# Fitting a minibinder to a BppU domain

A tyrosine sits in a loop beside the strands of our target, a BppU N-terminal domain-containing protein from Chloroflexota. An 85-residue minibinder lies against both loop and strands. All structures and outcomes here come from modelling and remain untested by experiment.

Target: MALTLQKQVLNFVLDQGCTFSKVVTAKDTAGANVTISTGTAAGKMRQSYHSSNNVHDFTTAIEGSNVTFSLTSTQTTAISDGNYVFDVEYTQAGGDIERVVEGLITVSPEATK

Starting binder: LLSKKEIKRIKRFGVRVAKKKLRELGIYDFNEGGPVSVLDAGEDVVFIVPLVDKRRLAVIRAERDKNDPDSWIPTQFQLLDKYNQ

The predicted pose of the binder on its target:
């Protein structure tokens, strides 16, 4: 069965030195929650779609319809301030891939640097 | 991958959209020629205009018009506040 998810575009601020953790609920095109716990999630943030520099992988977790994507405070301390595009993808057990969320993350520098 | 000419055109478009949206919110303290960023998001582009308060960003996402490849359609505008998430 082909899965089609509602396109979600969300923008976040990431504070260097703080834990970053966000939850997104997967929804079909009718707005109903979709159980995605049978698949896997992966996501990255990068300075452009084609950038191989300054790429940061999220830790992801799935529970029911929810995807959590996160970075530890150690990881966020190491991320250069600036603007990043990101996405999080869901891979179905059969291999089909859907984008759960995409957007902008702006990395705010640590005040006490 | 966006060409140098395309980036320049997109920056001009993004400044125009940001100017309109910010003025509608009563915000006139922004630098039209300031450090504006354009990010390639694949099918979309993201245009970021920092406000002069060094705290807020005007974020515009746009897609290319299917019927006019030289035109962009803004799909999202958001004012991000780095200290009030």
């Amino acid at each position: 069965m082909a899965l089609t998810l509602q396109k979600q575009v969300l923008n976040f601020v990431l504070d260097q030195g703080c834990t970053f953790s966000k939850v997104v609920t997967a929804k079909d095109t009718a707005g109903a929650n979709v159980t995605i716990s049978t698949g896997t999630a992966a996501g990255k943030m990068r300075q452009s779609y084609h950038s191989s520099n300054n790429v940061h992988d999220f830790t992801t977790a799935i529970e029911g319809s929810n995807v959590t994507f996160s970075l530890t405070s150690t990881q966020t301390t190491a991320i250069s301030d600036g603007n990043y595009v990101f996405d999080v993808e869901y891979t179905q057990a059969g291999g089909d891939i859907e984008r759960v969320v995409e957007g902008l993350i702006t990395v705010s520098p640590e005040a006490t640097k | 991958l966006l060409s140098k000419k395309e980036i320049k055109r997109i920056k001009r478009f993004g400044v125009r959209v940001a100017k309109k949206k910010l003025r509608e919110l009563g915000i006139y303290d922004f630098n039209e020629g300031g450090p504006v960023s354009v990010l390639d998001a694949g099918e979309d582009v993201v245009f970021i205009v920092p406000l002069v308060d060094k705290r807020r960003l005007a974020v515009i996402r746009a897609e290319r018009d299917k019927n006019d490849p030289d035109s962009w359609i803004p799909t999202q505008f958001q004012l991000l506040d780095k200290y009030n998430q």

Each candidate makes replacements in the reference, the best binder so far.

## 1. Positions 41 and 76

Problem: What does A41L/Q76R do to the starting binder?

Solution: It is predicted to weaken binding greatly, with no reliable placement on the target. On strand 1, A41 grazes target Y49 and V85. On strand 4, Q76 hydrogen-bonds to target N11 and the V9 backbone. Leucine may crowd the first spot, and arginine may not reproduce those bonds.

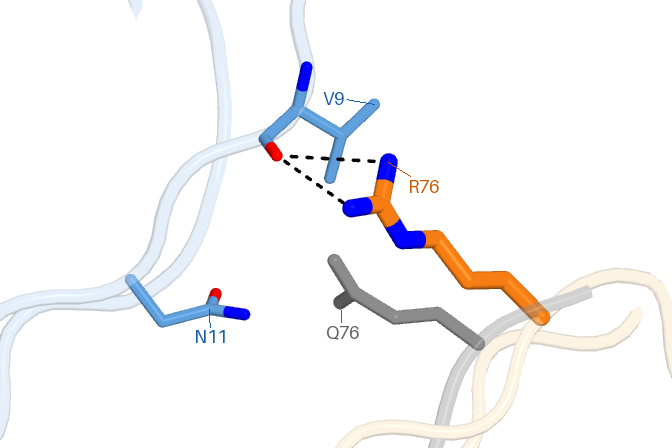
Q76R near target V9 and N11, with the old side chain gray, the new one orange and target residues blue. The close-ups each come from a single predicted structure, whose polar contacts are dashed; only those that persist from model to model count as bonds in the text.

## 2. Positions 76 and 80

Problem: How does Q76E/L80V, both on strand 4, compare?

Solution: Predicted binding is much weaker, and the docking is uncertain. Glutamate lacks the hydrogen-bond donor of Q76, while valine may fall short of target N11, which L80 rests against.

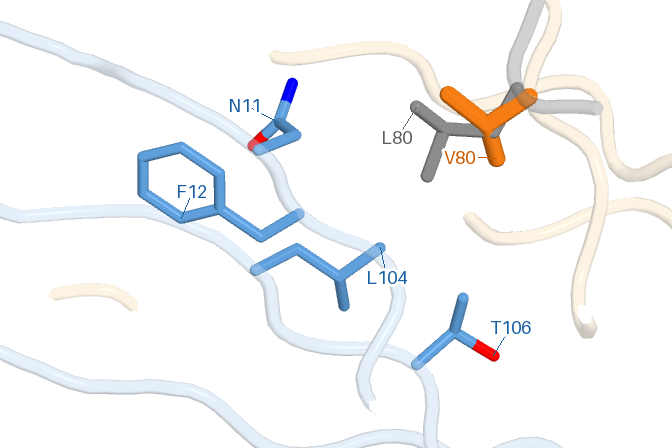
L80V overlaid on the reference pose, near target N11, F12, L104 and T106.

## 3. Positions 41 and 85

Problem: What about two charges, A41E/Q85K?

Solution: The model expects far weaker binding and settles on no arrangement. Q85, in a loop, touches target V13 and hydrogen-bonds to D15. Lysine could pair with that aspartate in principle, but glutamate beside target V85 may be costly to bury.

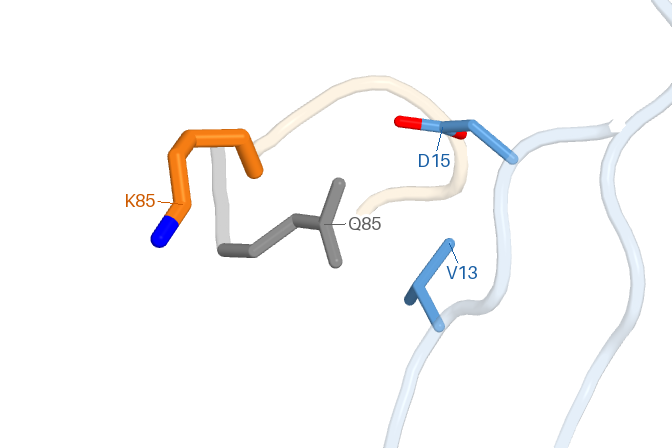
Q85K overlaid on the reference pose, near target V13 and D15.

## 4. Positions 37 and 76

Problem: How does S37I/Q76R fare?

Solution: Binding is predicted to weaken sharply, without a dependable pose. S37, on strand 1, only brushes target N83, and isoleucine offers that amide no polar partner. Q76R appears in two unsuccessful pairs, which casts suspicion on it without isolating it.

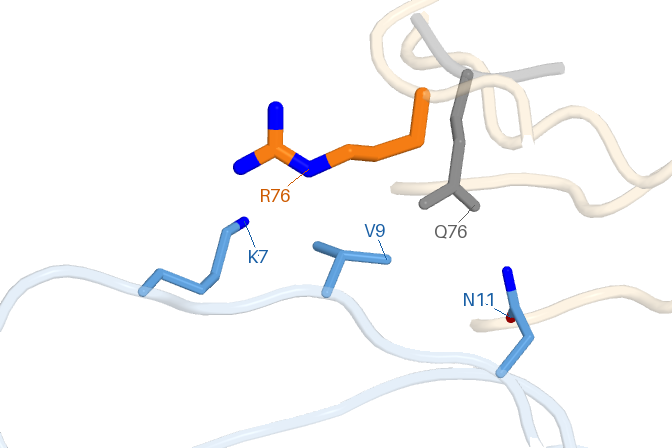
Q76R near target K7, V9 and N11.

## 5. Positions 48 and 61

Problem: What follows from I48E/R61V, on strands 2 and 3?

Solution: Modelled binding drops steeply, and the binder's position is unresolved. I48 lies against target N83 and L104, and R61 against V9. A charge beside leucine and a shorter reach toward valine could both spoil packing.

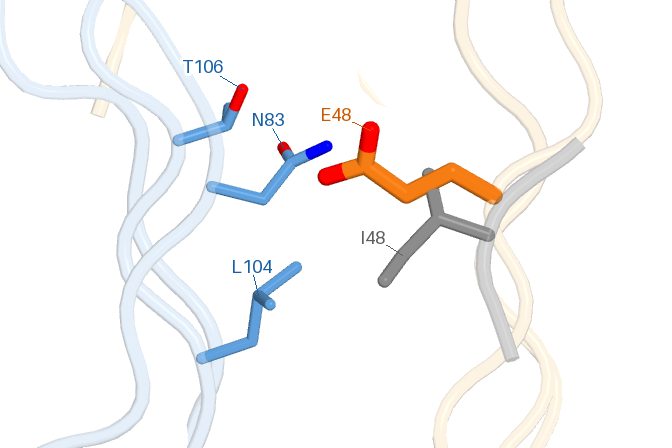
I48E overlaid on the reference pose, near target N83, L104 and T106.

## 6. Positions 39 and 41

Problem: Is there room on strand 1 for L39F/A41L?

Solution: The pair is predicted to weaken binding severely, leaving no trustworthy complex. L39 already nestles against target N83, Y84 and V85, so enlarging it and nearby A41 may overfill the space.

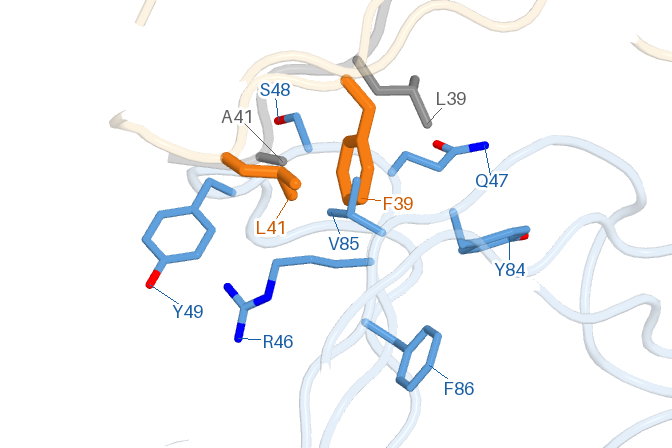
L39F/A41L overlaid on the reference pose, near target Q47, Y49, Y84 and V85.

## 7. Positions 42 and 82

Problem: What is the effect of G42S/K82Y?

Solution: Predicted binding weakens, and the binder shifts position. Loop residue K82 skims the target, whereas Y82 contacts target N11, F12, V13 and T106, hydrogen-bonding to the last. S42 loses glycine's faint touch on target Y49. New local contacts need not improve the whole fit.

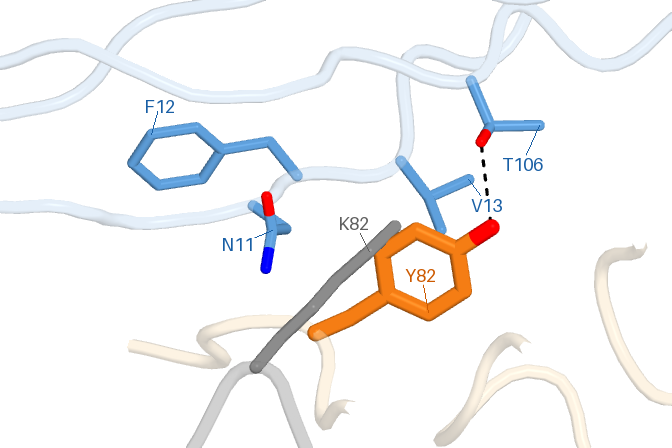
K82Y near target N11, F12, V13 and T106, with the old binder overlaid on the new pose.

## 8. Positions 39 and 40

Problem: How do the neighbors L39H/D40V perform?

Solution: Much weaker binding is expected, with no clear docking. Histidine puts a polar ring where leucine meets target V85. D40 bonds to target Y49 backbone to backbone, which valine could also do, so its part is unclear.

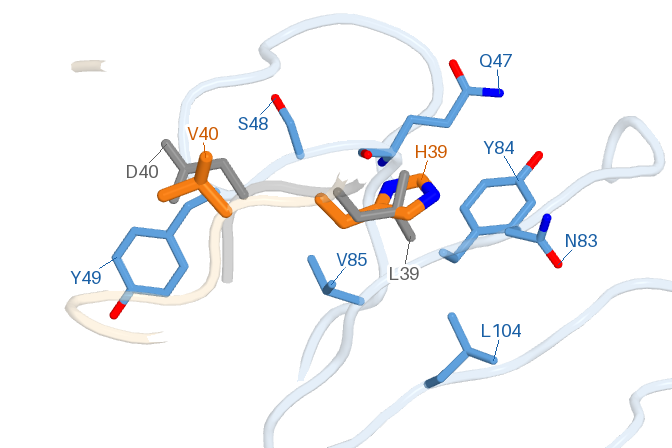
L39H/D40V overlaid on the reference pose, near target Y49, N83, Y84 and V85.

## 9. Positions 39 and 46

Problem: Where does L39P/V46D lead?

Solution: It is predicted to weaken binding heavily, and no pose is convincing. Proline may distort strand 1. On strand 2, aspartate puts a charge where V46 lightly meets hydrophobic target V85 and L104.

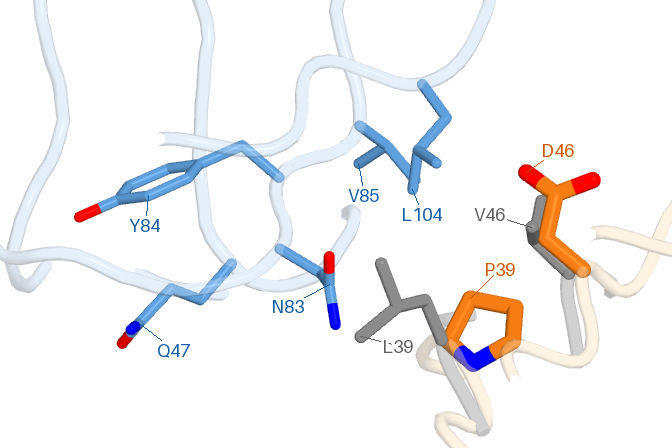
L39P/V46D overlaid on the reference pose, near target N83, Y84, V85 and L104.

## 10. Positions 37 and 40

Problem: What does S37E/D40Q change on strand 1?

Solution: It is predicted to strengthen binding and becomes the reference. E37, longer than serine, gains a hydrogen bond to target N83. Q40 loses the backbone bond, only grazing target Y49, H50 and V85. Binder D44 also no longer sits close to the like-charged target E102. The new bond and reduced repulsion may both help.

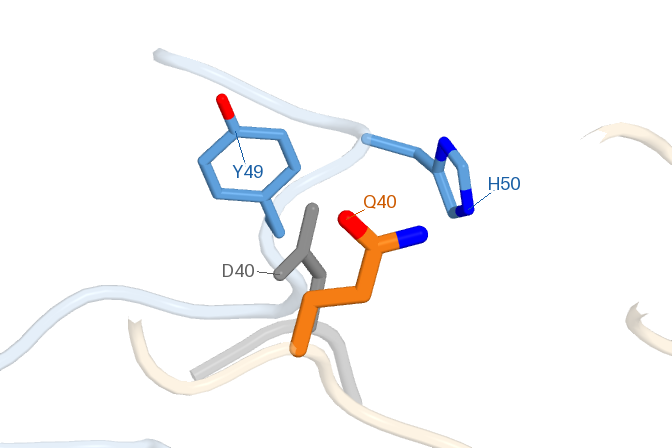
D40Q near target Y49 and H50.

## 11. Positions 47 and 82

Problem: How does the new reference respond to F47Y/K82L?

Solution: Predicted binding strengthens greatly, and both replacements carry forward. F47, on strand 2, has no lasting target contact. Y47 lies against target V85, G103 and L104 and hydrogen-bonds to E102, plausibly through its added hydroxyl. L82, like lysine, only skims the surface.

Elsewhere, Q40 restores the backbone bond to target Y49, L39 reaches target Q47 and A41 settles against target V85, while I48 loses its packing. Tyrosine looks the likelier cause, though it is not tested alone.

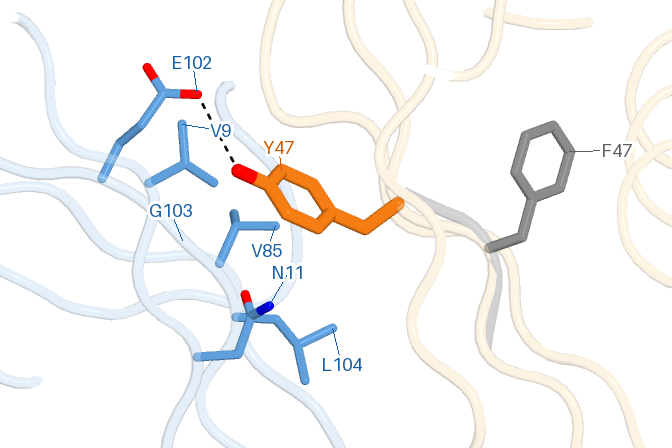
F47Y near target V85, E102, G103 and L104.

## 12. Positions 61 and 85

Problem: What happens with two histidines, R61H/Q85H?

Solution: Binding is predicted to weaken. R61 forms a salt bridge with target E102, despite the nearby positive K7. H61 gives that up, though it touches target V9 and G103 and hydrogen-bonds to N11. H85 regains the contacts with target V13 and D15 that Q85 has by now lost. The missing bridge and looser strand 1 packing may outweigh these gains.

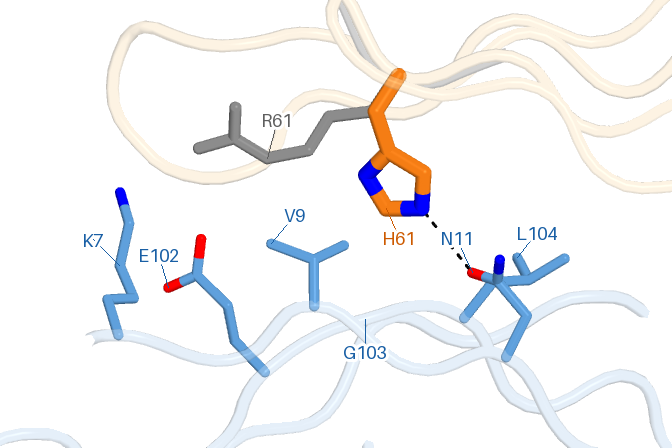
R61H near target K7, V9, N11, E102 and G103.

## 13. Positions 40 and 47

Problem: What if Q40D/Y47F restores two starting residues?

Solution: Computed binding becomes far weaker. F47 loses all of tyrosine's steady contacts. D40 keeps the backbone bond to target Y49 but not glutamine's packing against it, and binder D44 again approaches target E102. E37 and L82 remain, so they appear insufficient by themselves.

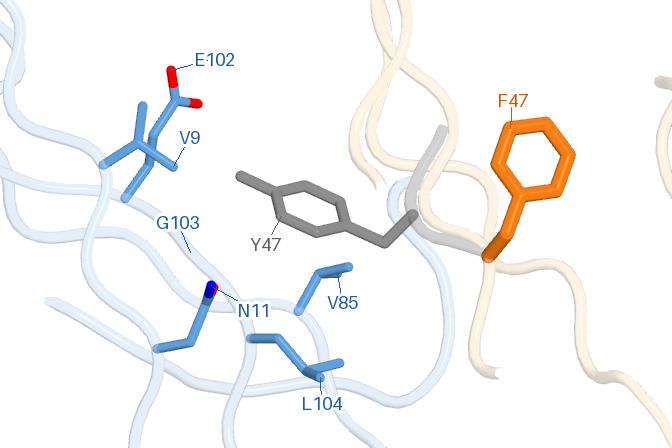
Y47F near target V85, E102, G103 and L104.

## 14. Positions 43 and 57

Problem: How much does E43L/L57I matter?

Solution: It is predicted to weaken binding substantially. On strand 3, I57 meets target T106 just as leucine does, while loop residue L43 loses a slight touch on target Y49. These small differences hardly explain the result, but farther away Q40 loses its backbone bond and Y47 leaves target V85.

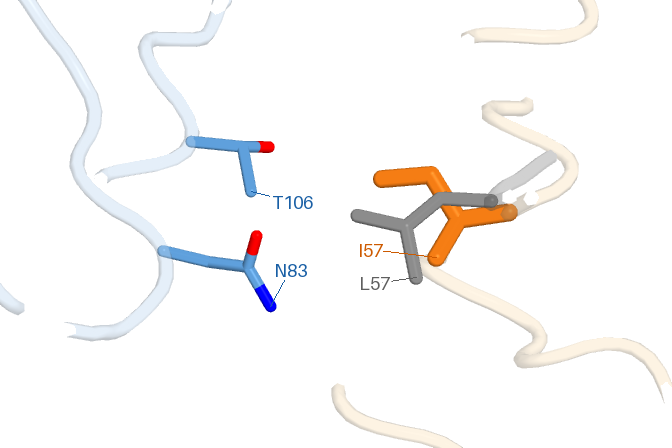
L57I near target N83 and T106.

## 15. Positions 1 and 43

Problem: What comes of the loop replacements L1M/E43N?

Solution: A large loss of binding is predicted. L1 rests on target H50 and E43 brushes target Y49, but neither successor holds a contact. Again Q40's backbone bond goes, as does Y47's contact with target V85. E43 may help position this region, though it never changes alone.

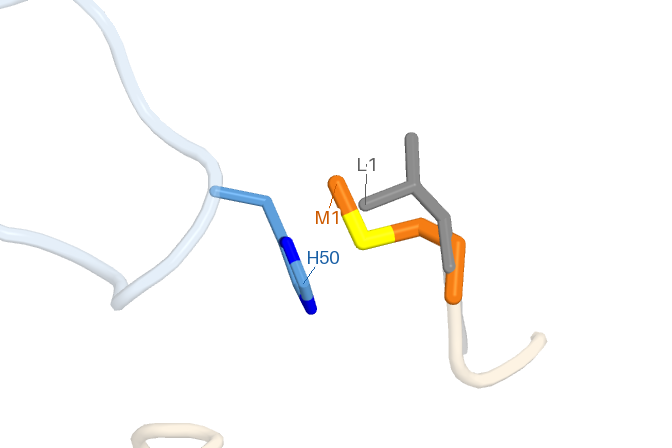
L1M near target H50.

## 16. Positions 80 and 85

Problem: How does L80A/Q85Y turn out?

Solution: The model predicts much weaker binding. L80 covers target N11 and V13, which alanine seems too short to reach. Y85 gains contact with target V13 and binder E43 hydrogen-bonds to Y49 on the target, apparently without compensating.

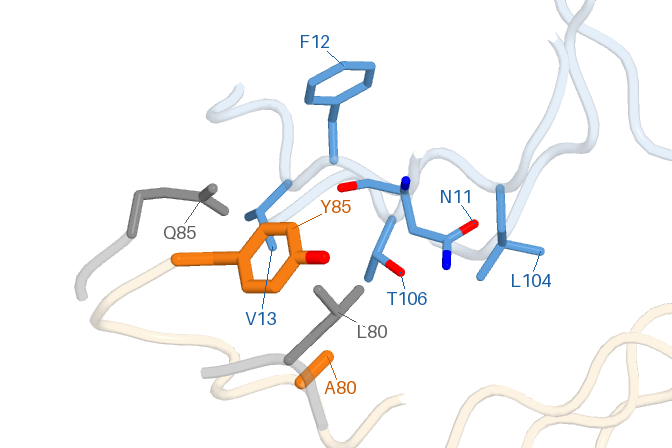
L80A/Q85Y near target N11, F12, V13, L104 and T106.

## What this target wants

The best design is candidate 11, carrying S37E/D40Q/F47Y/K82L. Its interface is modelled confidently, with far stronger predicted binding than the start.

Final binder: LLSKKEIKRIKRFGVRVAKKKLRELGIYDFNEGGPVEVLQAGEDVVYIVPLVDKRRLAVIRAERDKNDPDSWIPTQFQLLDLYNQ

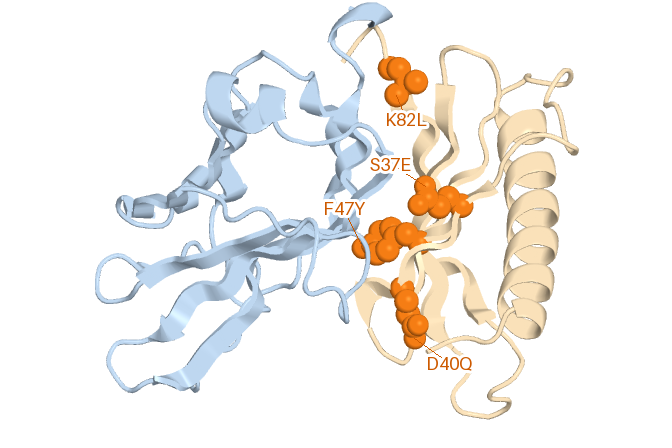
The final complex, with the target pale blue, the binder pale orange and changed side chains as orange spheres.

The predictions favor tyrosine at binder position 47, its ring against target V85, G103 and L104 and a hydrogen bond to E102, which also pairs with binder R61. On strand 1, they favor E37 bonding to target N83, leucine at 39 and a small alanine at 41 against target V85, and Q40 along target Y49.

On strand 4, the binder's Q76 and Q78 amides hydrogen-bond to target N11, while L80 covers N11 and V13. Binder L1, L57 and V59 add hydrophobic contact with target H50, T106 and L104, respectively.

The predictions disfavor extra bulk at binder positions 39 and 41, charge at 76, shorter side chains at 61 and 80, replacing E43, and acids beside the target's hydrophobic residues or E102. Because every replacement comes with a partner, these preferences remain inferences.